Researcher: The target is phosphoenolpyruvate--glycerone phosphotransferase from Synergistota: MIGILVVCHSFKASSGIAEIALQMAGEKARVVGVGGNEEGGIGTSTGKIYEALLDLLDECDGIVILPDLGSAVLSAKAALDFLEEEQKSRVLIADAPVLEGAVMAVVEASTGSSLEKVKQVAEEAHSLKKLRV

The starting minibinder is: GLEEAKAFARKVIREVKKGSADDGMARRLLRILLAYEGMSPREKAREVRKVELMARAIEKQLRSPKSKLNAVDKRLGRELVVKMKEFVRMARQ

Here is the predicted structure of the unmutated complex.
Amino acid sequence: MIGILVVCHSFKASSGIAEIALQMAGEKARVVGVGGNEEGGIGTSTGKIYEALLDLLDECDGIVILPDLGSAVLSAKAALDFLEEEQKSRVLIADAPVLEGAVMAVVEASTGSSLEKVKQVAEEAHSLKKLRV
Amino acid sequence: GLEEAKAFARKVIREVKKGSADDGMARRLLRILLAYEGMSPREKAREVRKVELMARAIEKQLRSPKSKLNAVDKRLGRELVVKMKEFVRMARQ
């Protein structure tokens, strides 16, 4: 099972995105939102991300991280550096729009796809068009 | 022990640069330690494993040639690792 970790500068934002993604994939999915700084304000926390990764790695064979902004990427990369090499090899960061990427990733994960395939599908969200013509 | 581990995690939080990765890790460790006595035996075993992994992660960072920590912060981190490992050993008796 591949888990999805949504990282946003707001915990409310990451939780809402995780909720939408879960509804699209059904009860077979593992998607968790993390966000906010240690004070509960807008920002990110390497420690919160790292703890969420440990919790997910207990349940999942791999994890795809979807960050909202560039500084969330930095926090996620720092959290990966705290992981042991075996654990780190099971975690990938997707470069994708956070909502669309999370939905596409969790649906793909629910079909039993590999870690690399789930990441690839999440990143295809860059090509999504919401307006036609 | 547990109380010594709590006390040292608080010391790290007070003395290390706020918002640093080490501050965030110490805060996560402290939250686990504060909740520990109220956990079920299964929860205790899981959280002790988590503390062990976090202590090893801090130790790995301290040995990294990329570390930007000053000598004082490195000493605090090493002492934190010692206290966490002592807690883990005691919790697994």
């Amino acid at each position: 099972m591949i888990g999805i970790l949504v990282v946003c500068h707001s915990f409310k934002a990451s939780s809402g995105i995780a909720e939408i993604a879960l509804q699209m994939a059904g009860e077979k999915a593992r998607v968790v939102g993390v966000g906010g700084n240690e004070e509960g304000g807008i920002g990110t926390s390497t420690g919160k991300i790292y703890e969420a990764l440990l919790d997910l790695l207990d349940e999942c064979d791999g994890i795809v991280i979807l960050p909202d902004l560039g500084s969330a990427v930095l926090s996620a990369k720092a959290a990966l550096d705290f992981l042991e090499e075996e654990q780190k090899s099971r975690v990938l960061i997707a470069d994708a729009p956070v909502l669309e990427g999370a939905v596409m990733a969790v649906v793909e994960a629910s079909t039993g796809s590999s870690l690399e395939k789930v990441k690839q599908v999440a990143e295809e969200a860059h090509s999504l068009k919401k307006l036609r013509v | 022990g547990l109380e010594e581990a709590k006390a040292f995690a608080r010391k790290v939080i007070r003395e290390v640069k706020k918002g640093s990765a080490d501050d965030g890790m110490a805060r996560r460790l402290l939250r686990i330690l504060l909740a520990y006595e109220g956990m079920s035996p299964r929860e205790k075993a899981r959280e002790v494993r988590k503390v062990e992994l976090m202590a090893r992660a801090i130790e790995k960072q301290l040995r990294s040639p990329k570390s930007k920590l000053n000598a004082v912060d490195k000493r605090l981190g090493r002492e934190l690792v010692v206290k966490m490992k002592e807690f883990v050993r005691m919790a697994r008796q």

Modeller: All the structures and binding effects discussed here are computed predictions, not laboratory measurements.

Researcher: Would G24R, in helix 2, make the binder better?

Modeller: Probably not; it looks worse in the predictions. Neither version settles into a reliable position on the target, so no contacts explain why. The starting design remains the incumbent, the best so far, on which the next trial builds.

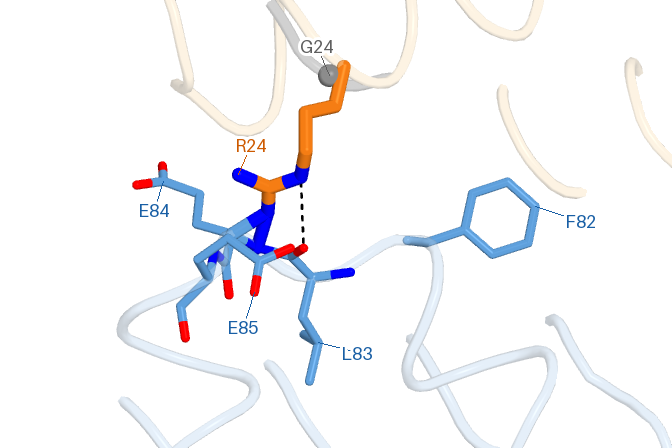
G24R near target F82, L83, E84 and E85, with the old binder laid onto the new pose; the old side chain is gray, the new one orange and target residues blue. Dashes in these pictures mark polar contacts in a single prediction; the text counts only contacts that most of the models share.

Researcher: True or false: L53S, in helix 3, strengthens binding.

Modeller: False; predicted binding gets weaker. Serine removes hydrophobic bulk and suits helices less than leucine does, but with neither design placed reliably, the cause is uncertain. The binder keeps L53.

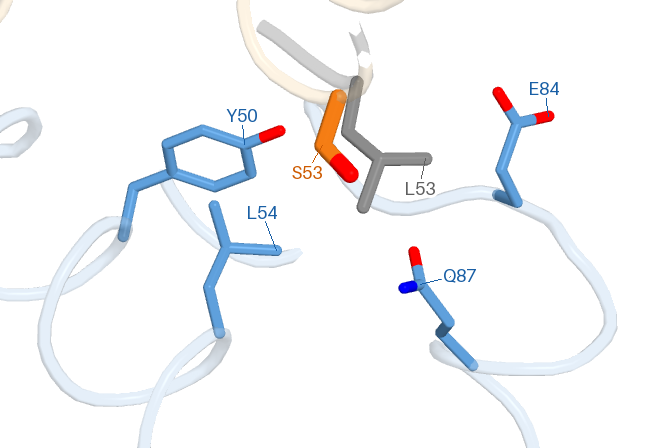
L53S with target Y50, L54, E84 and Q87.

Researcher: Does R27N, in helix 2, help or hurt?

Modeller: It is predicted to help, and this becomes the incumbent. The binder now has a credible placement, with N27 resting against target E38. That contact alone doesn't explain why a neutral amide beats arginine beside an acid.

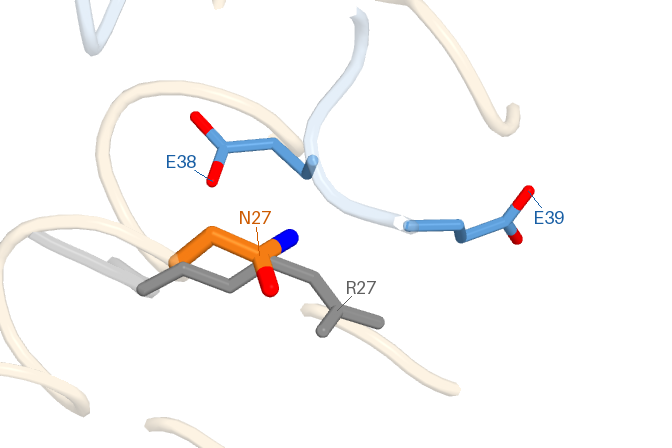
R27N beside target E38 and E39.

Researcher: Does R28Q, next along the helix, confer improved recognition of the target?

Modeller: No, predicted recognition worsens greatly, so R28 stays. It forms salt bridges with target E38 and E51 and lies against target G47 and K48. Neutral glutamine cannot make those bridges, which may be why the binder loses its defined position.

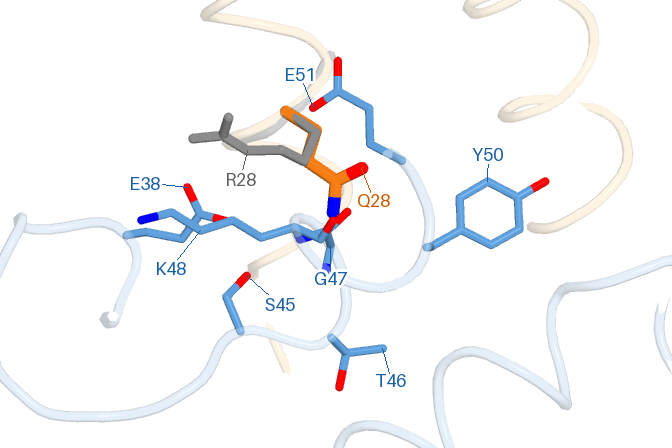
R28Q among target E38, G47, K48, Y50 and E51.

Researcher: With M54Q, in helix 3, is binding tightened or loosened?

Modeller: Loosened considerably, by the look of the prediction. Binder M54 sits against the ring of target Y50, and with glutamine no convincing complex forms. A polar amide probably covers that ring poorly. Methionine stays.

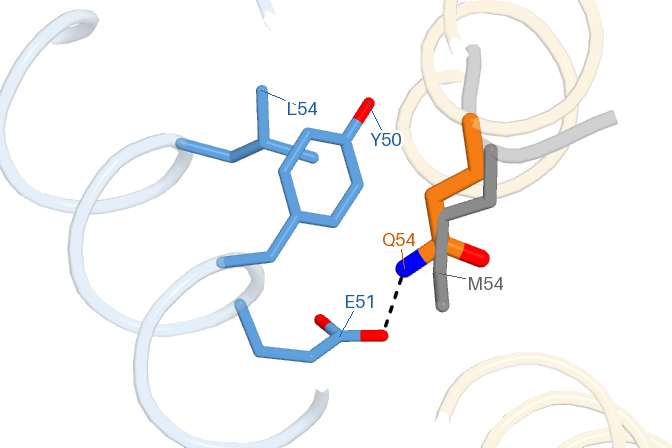
M54Q near target Y50, E51 and L54.

Researcher: Would A21Y in helix 2, together with A57L in helix 3, make the binder better?

Modeller: Probably not; the modelled result is far worse. Binder A21 touches target T46 and F82, while binder A57 touches target Y50 and F82. With both enlarged, the placement becomes unreliable. Crowding is plausible, though this trial cannot assign it to either mutation. Neither is kept.

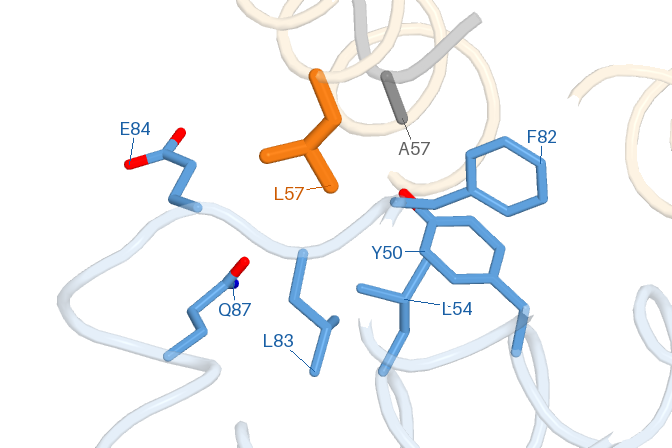
A57L with target Y50, L54, F82 and L83.

Researcher: True or false: R28L strengthens binding.

Modeller: True, predicted binding improves greatly, giving a new incumbent. Leucine gives up arginine's salt bridges and lies against target Y50 and E51. Elsewhere, binder R31, R56 and K60 gain bridges to target E38, E84 and E85 respectively, while binder K50 and A57 lose their packing against target E51 and Y50. Since glutamine fares badly here, the benefit probably comes from a hydrophobic fit beside the tyrosine more than from removing charge.

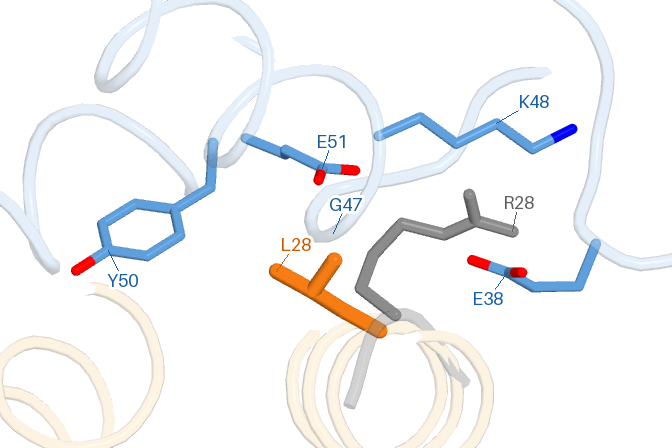
R28L among target E38, G47, Y50 and E51.

Researcher: Do E47Q and K50R, both in helix 3, help or hurt?

Modeller: They help in the prediction, and both carry forward. Binder E47 lies near the like-charged target E51, whereas Q47 has no lasting contact. Binder K50 bridges to target E51 and D55; R50 bridges to target D55 and D58, still touches target L54 and adds a hydrogen bond to its backbone.

Binder R31 and R46 also gain bridges to target E51 and D55 respectively. Target E39 loses its bridge with binder K18 and now has binder D23 nearby. Less repulsion and arginine's broader reach could both contribute, but their effects aren't separated.

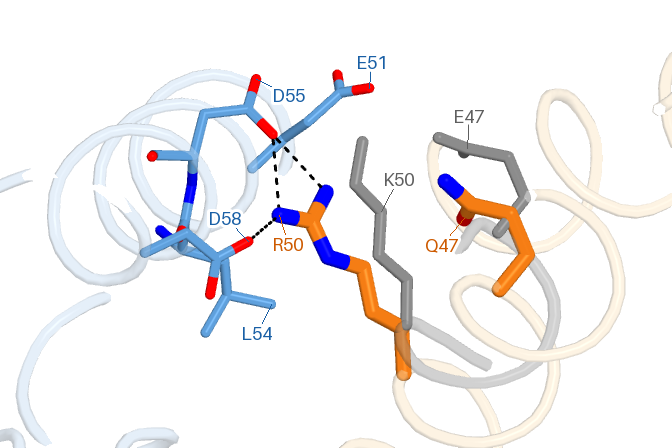
E47Q and K50R with target E51, L54, D55 and D58.

Researcher: Does A21I confer improved recognition?

Modeller: No, modelled recognition is much worse. Alanine touches target T46 and F82, but isoleucine retains only F82, although binder K18 regains its bridge to target E39. The space seems too tight for a branched side chain, so A21 stays.

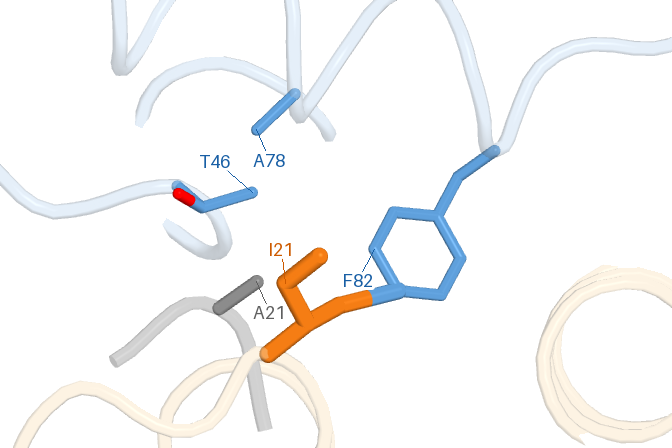
A21I near target T46, A78 and F82.

Researcher: With N27F and L53F together, is binding tightened or loosened?

Modeller: Much loosened, according to the prediction, and both are dropped. Binder F27 touches target E38, as asparagine does. Binder F53 keeps leucine's contact with target E84 and adds target Y50 and L83, while binder D23 is no longer close to target E39. These contacts don't explain the decline or show which phenylalanine is responsible.

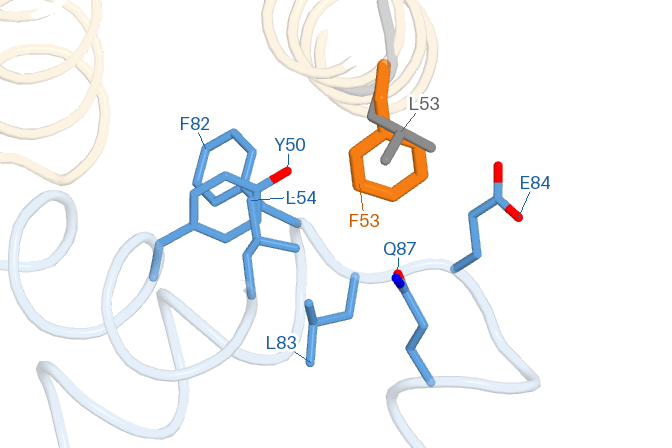
L53F with target Y50, L83 and E84.

Researcher: Would R50D make the binder better?

Modeller: Probably not; it is predicted to be far worse, with no dependable placement. Aspartate puts a negative charge where arginine pairs with target D55 and D58, presumably turning attraction into repulsion. The incumbent stands.

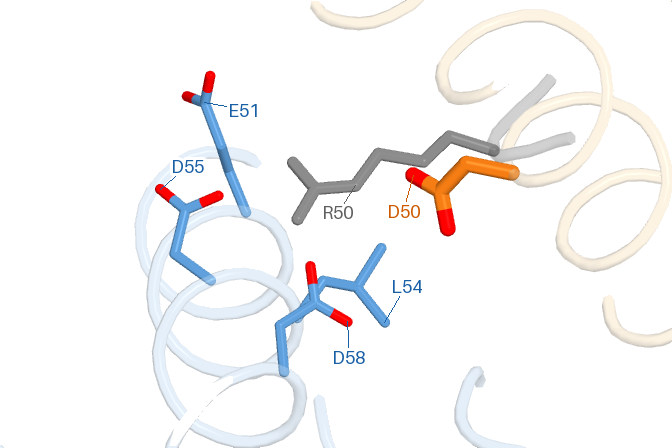
R50D near target E51, L54, D55 and D58.

Researcher: True or false: L28R strengthens binding in the current incumbent.

Modeller: False; computed binding gets much weaker. Leucine's packing against target Y50 and E51 goes, and the binder's position becomes uncertain, even though an earlier design accommodates arginine. This supports a hydrophobic preference here, and L28 stays.

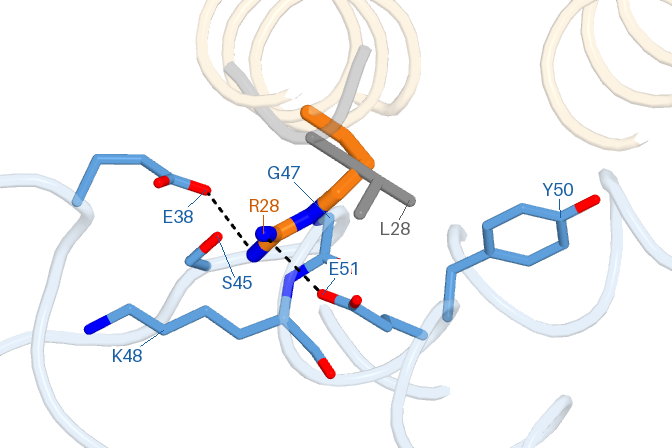
L28R among target E38, G47, Y50 and E51.

Researcher: Does K18L in a loop, combined with R31K in helix 2, help or hurt?

Modeller: It hurts badly in the prediction, so neither is kept. Binder K18 only grazes target E39, and leucine makes no consistent contact. Binder R31 bridges to both target E38 and E51, while lysine holds only E51. Binder A21 also leaves target T46, and binder D23 is no longer near target E39. Arginine's forked tip may be needed to span two acids, but the mutations aren't tested apart.

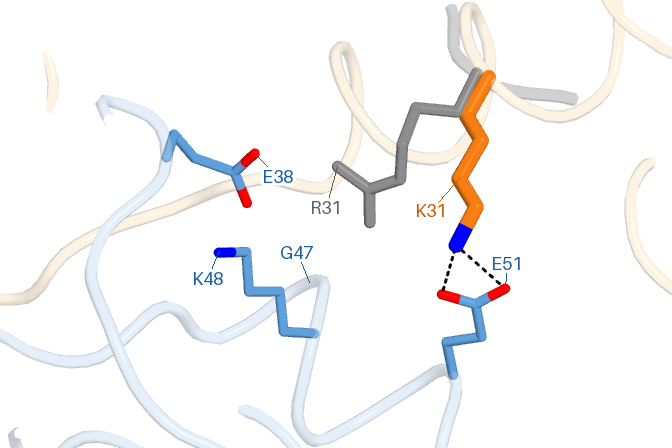
R31K with target E38, G47, K48 and E51.

Researcher: Do M54L and K60V, both in helix 3, confer improved recognition?

Modeller: No, predicted recognition worsens sharply, and no trustworthy complex emerges. Valine cannot reproduce the bridge from binder K60 to target E85, and branched leucine may fit target Y50 less well than flexible methionine. Either could be responsible, and both are set aside.

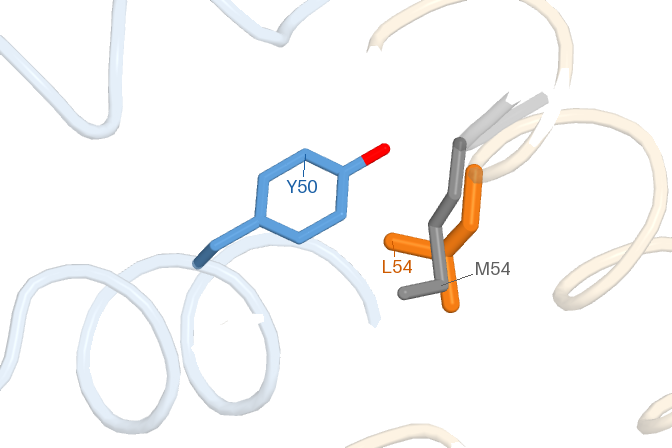
M54L beside target Y50.

Researcher: With K18R, is binding tightened or loosened?

Modeller: Seemingly neither; predicted binding is about the same. Arginine turns a glancing touch on target E39 into packing and a salt bridge. Perhaps the cost of ordering a loop side chain offsets that gain. The incumbent keeps K18.

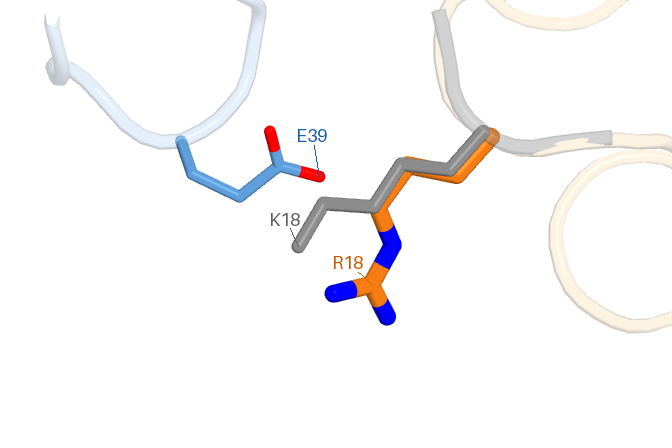
K18R beside target E39.

Researcher: Would R50E make the binder better?

Modeller: Probably not; it looks far worse in the prediction, so R50 stays. Glutamate cannot replace arginine's bridges to target D55 and D58, and the binder no longer finds a clear position. As with the shorter aspartate, the negative charge is the likely problem.

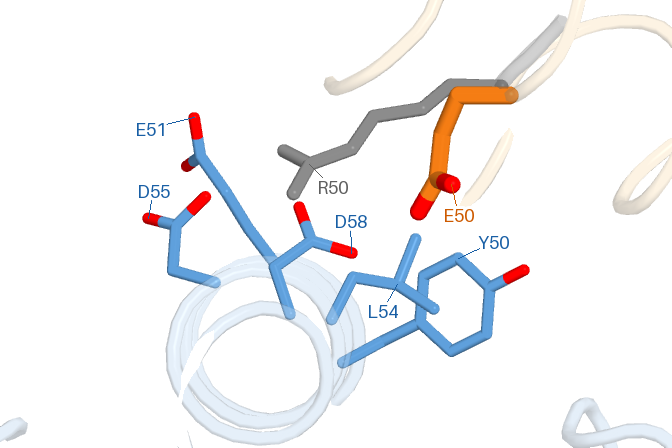
R50E near target E51, L54, D55 and D58.

Researcher: True or false: A57G strengthens binding.

Modeller: True, predicted binding improves, and this becomes the incumbent. Alanine rests against target F82, which glycine hardly reaches, but binder L28 gains contact with target G47 and binder Q61 with target D81. Glycine usually costs helix stability, yet losing the methyl group may let the helices settle closer to the target.

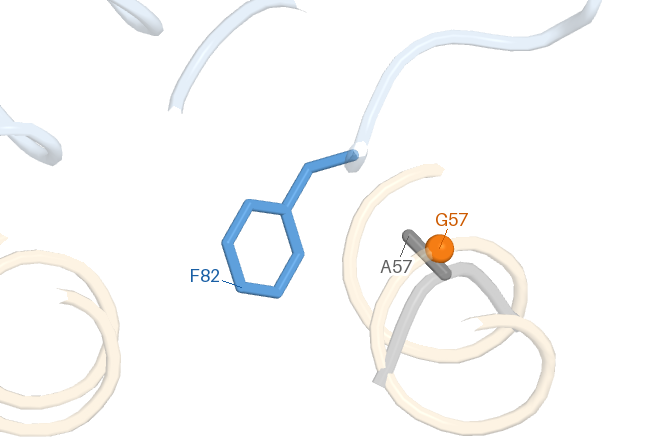
A57G beside target F82.

Researcher: Does D23K, in helix 2, help or hurt?

Modeller: It is predicted to hurt, and D23 stays. Aspartate sits near the like-charged target E39, but lysine forms no lasting contact in its place, and binder R31 loses its bridge to target E38. That loss may outweigh any relief from repulsion.

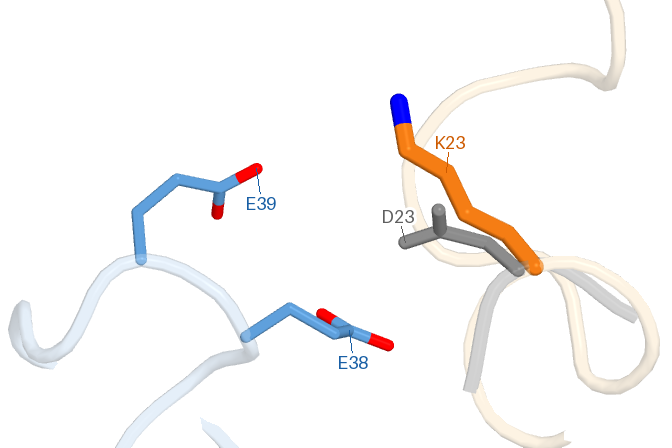
D23K near target E38 and E39.

Researcher: Which design is best overall?

Modeller: The one carrying R27N, R28L, E47Q, K50R and A57G. It is predicted to be far better than the start, with a confidently modelled interface. Its sequence is: GLEEAKAFARKVIREVKKGSADDGMANLLLRILLAYEGMSPREKARQVRRVELMARGIEKQLRSPKSKLNAVDKRLGRELVVKMKEFVRMARQ

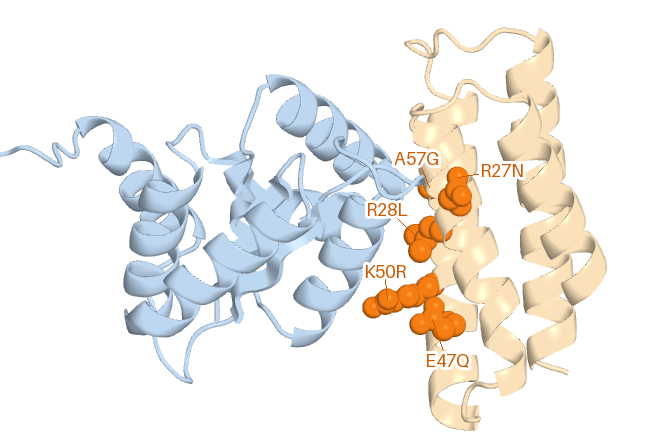
The whole final complex, with the target pale blue, the binder pale orange and the side chains that differ from the start as orange spheres.

Researcher: What does this target want from a binder?

Modeller: The predictions favor a snug hydrophobic centre over target Y50 and F82, supplied by binder M25, L28, M54 and I58. Next to target F82 they favor small residues: alanine at binder position 21 and glycine at 57.

Around that centre, they favor positive side chains that reach the target's acids: binder R31 to target E38 and E51, binder R50 to target D55 and D58, and binder R56 and K60 to target E84 and E85 respectively. Binder K60 and Q61 also hydrogen-bond to the target's backbone.

They argue against acids at binder position 50, glutamine or arginine at 28, glutamine at 54 and added bulk at 21. Positive charge seems useful only where well placed, since lysine at 23 and arginine at 24 both fare worse, and position 27 does better with asparagine than arginine.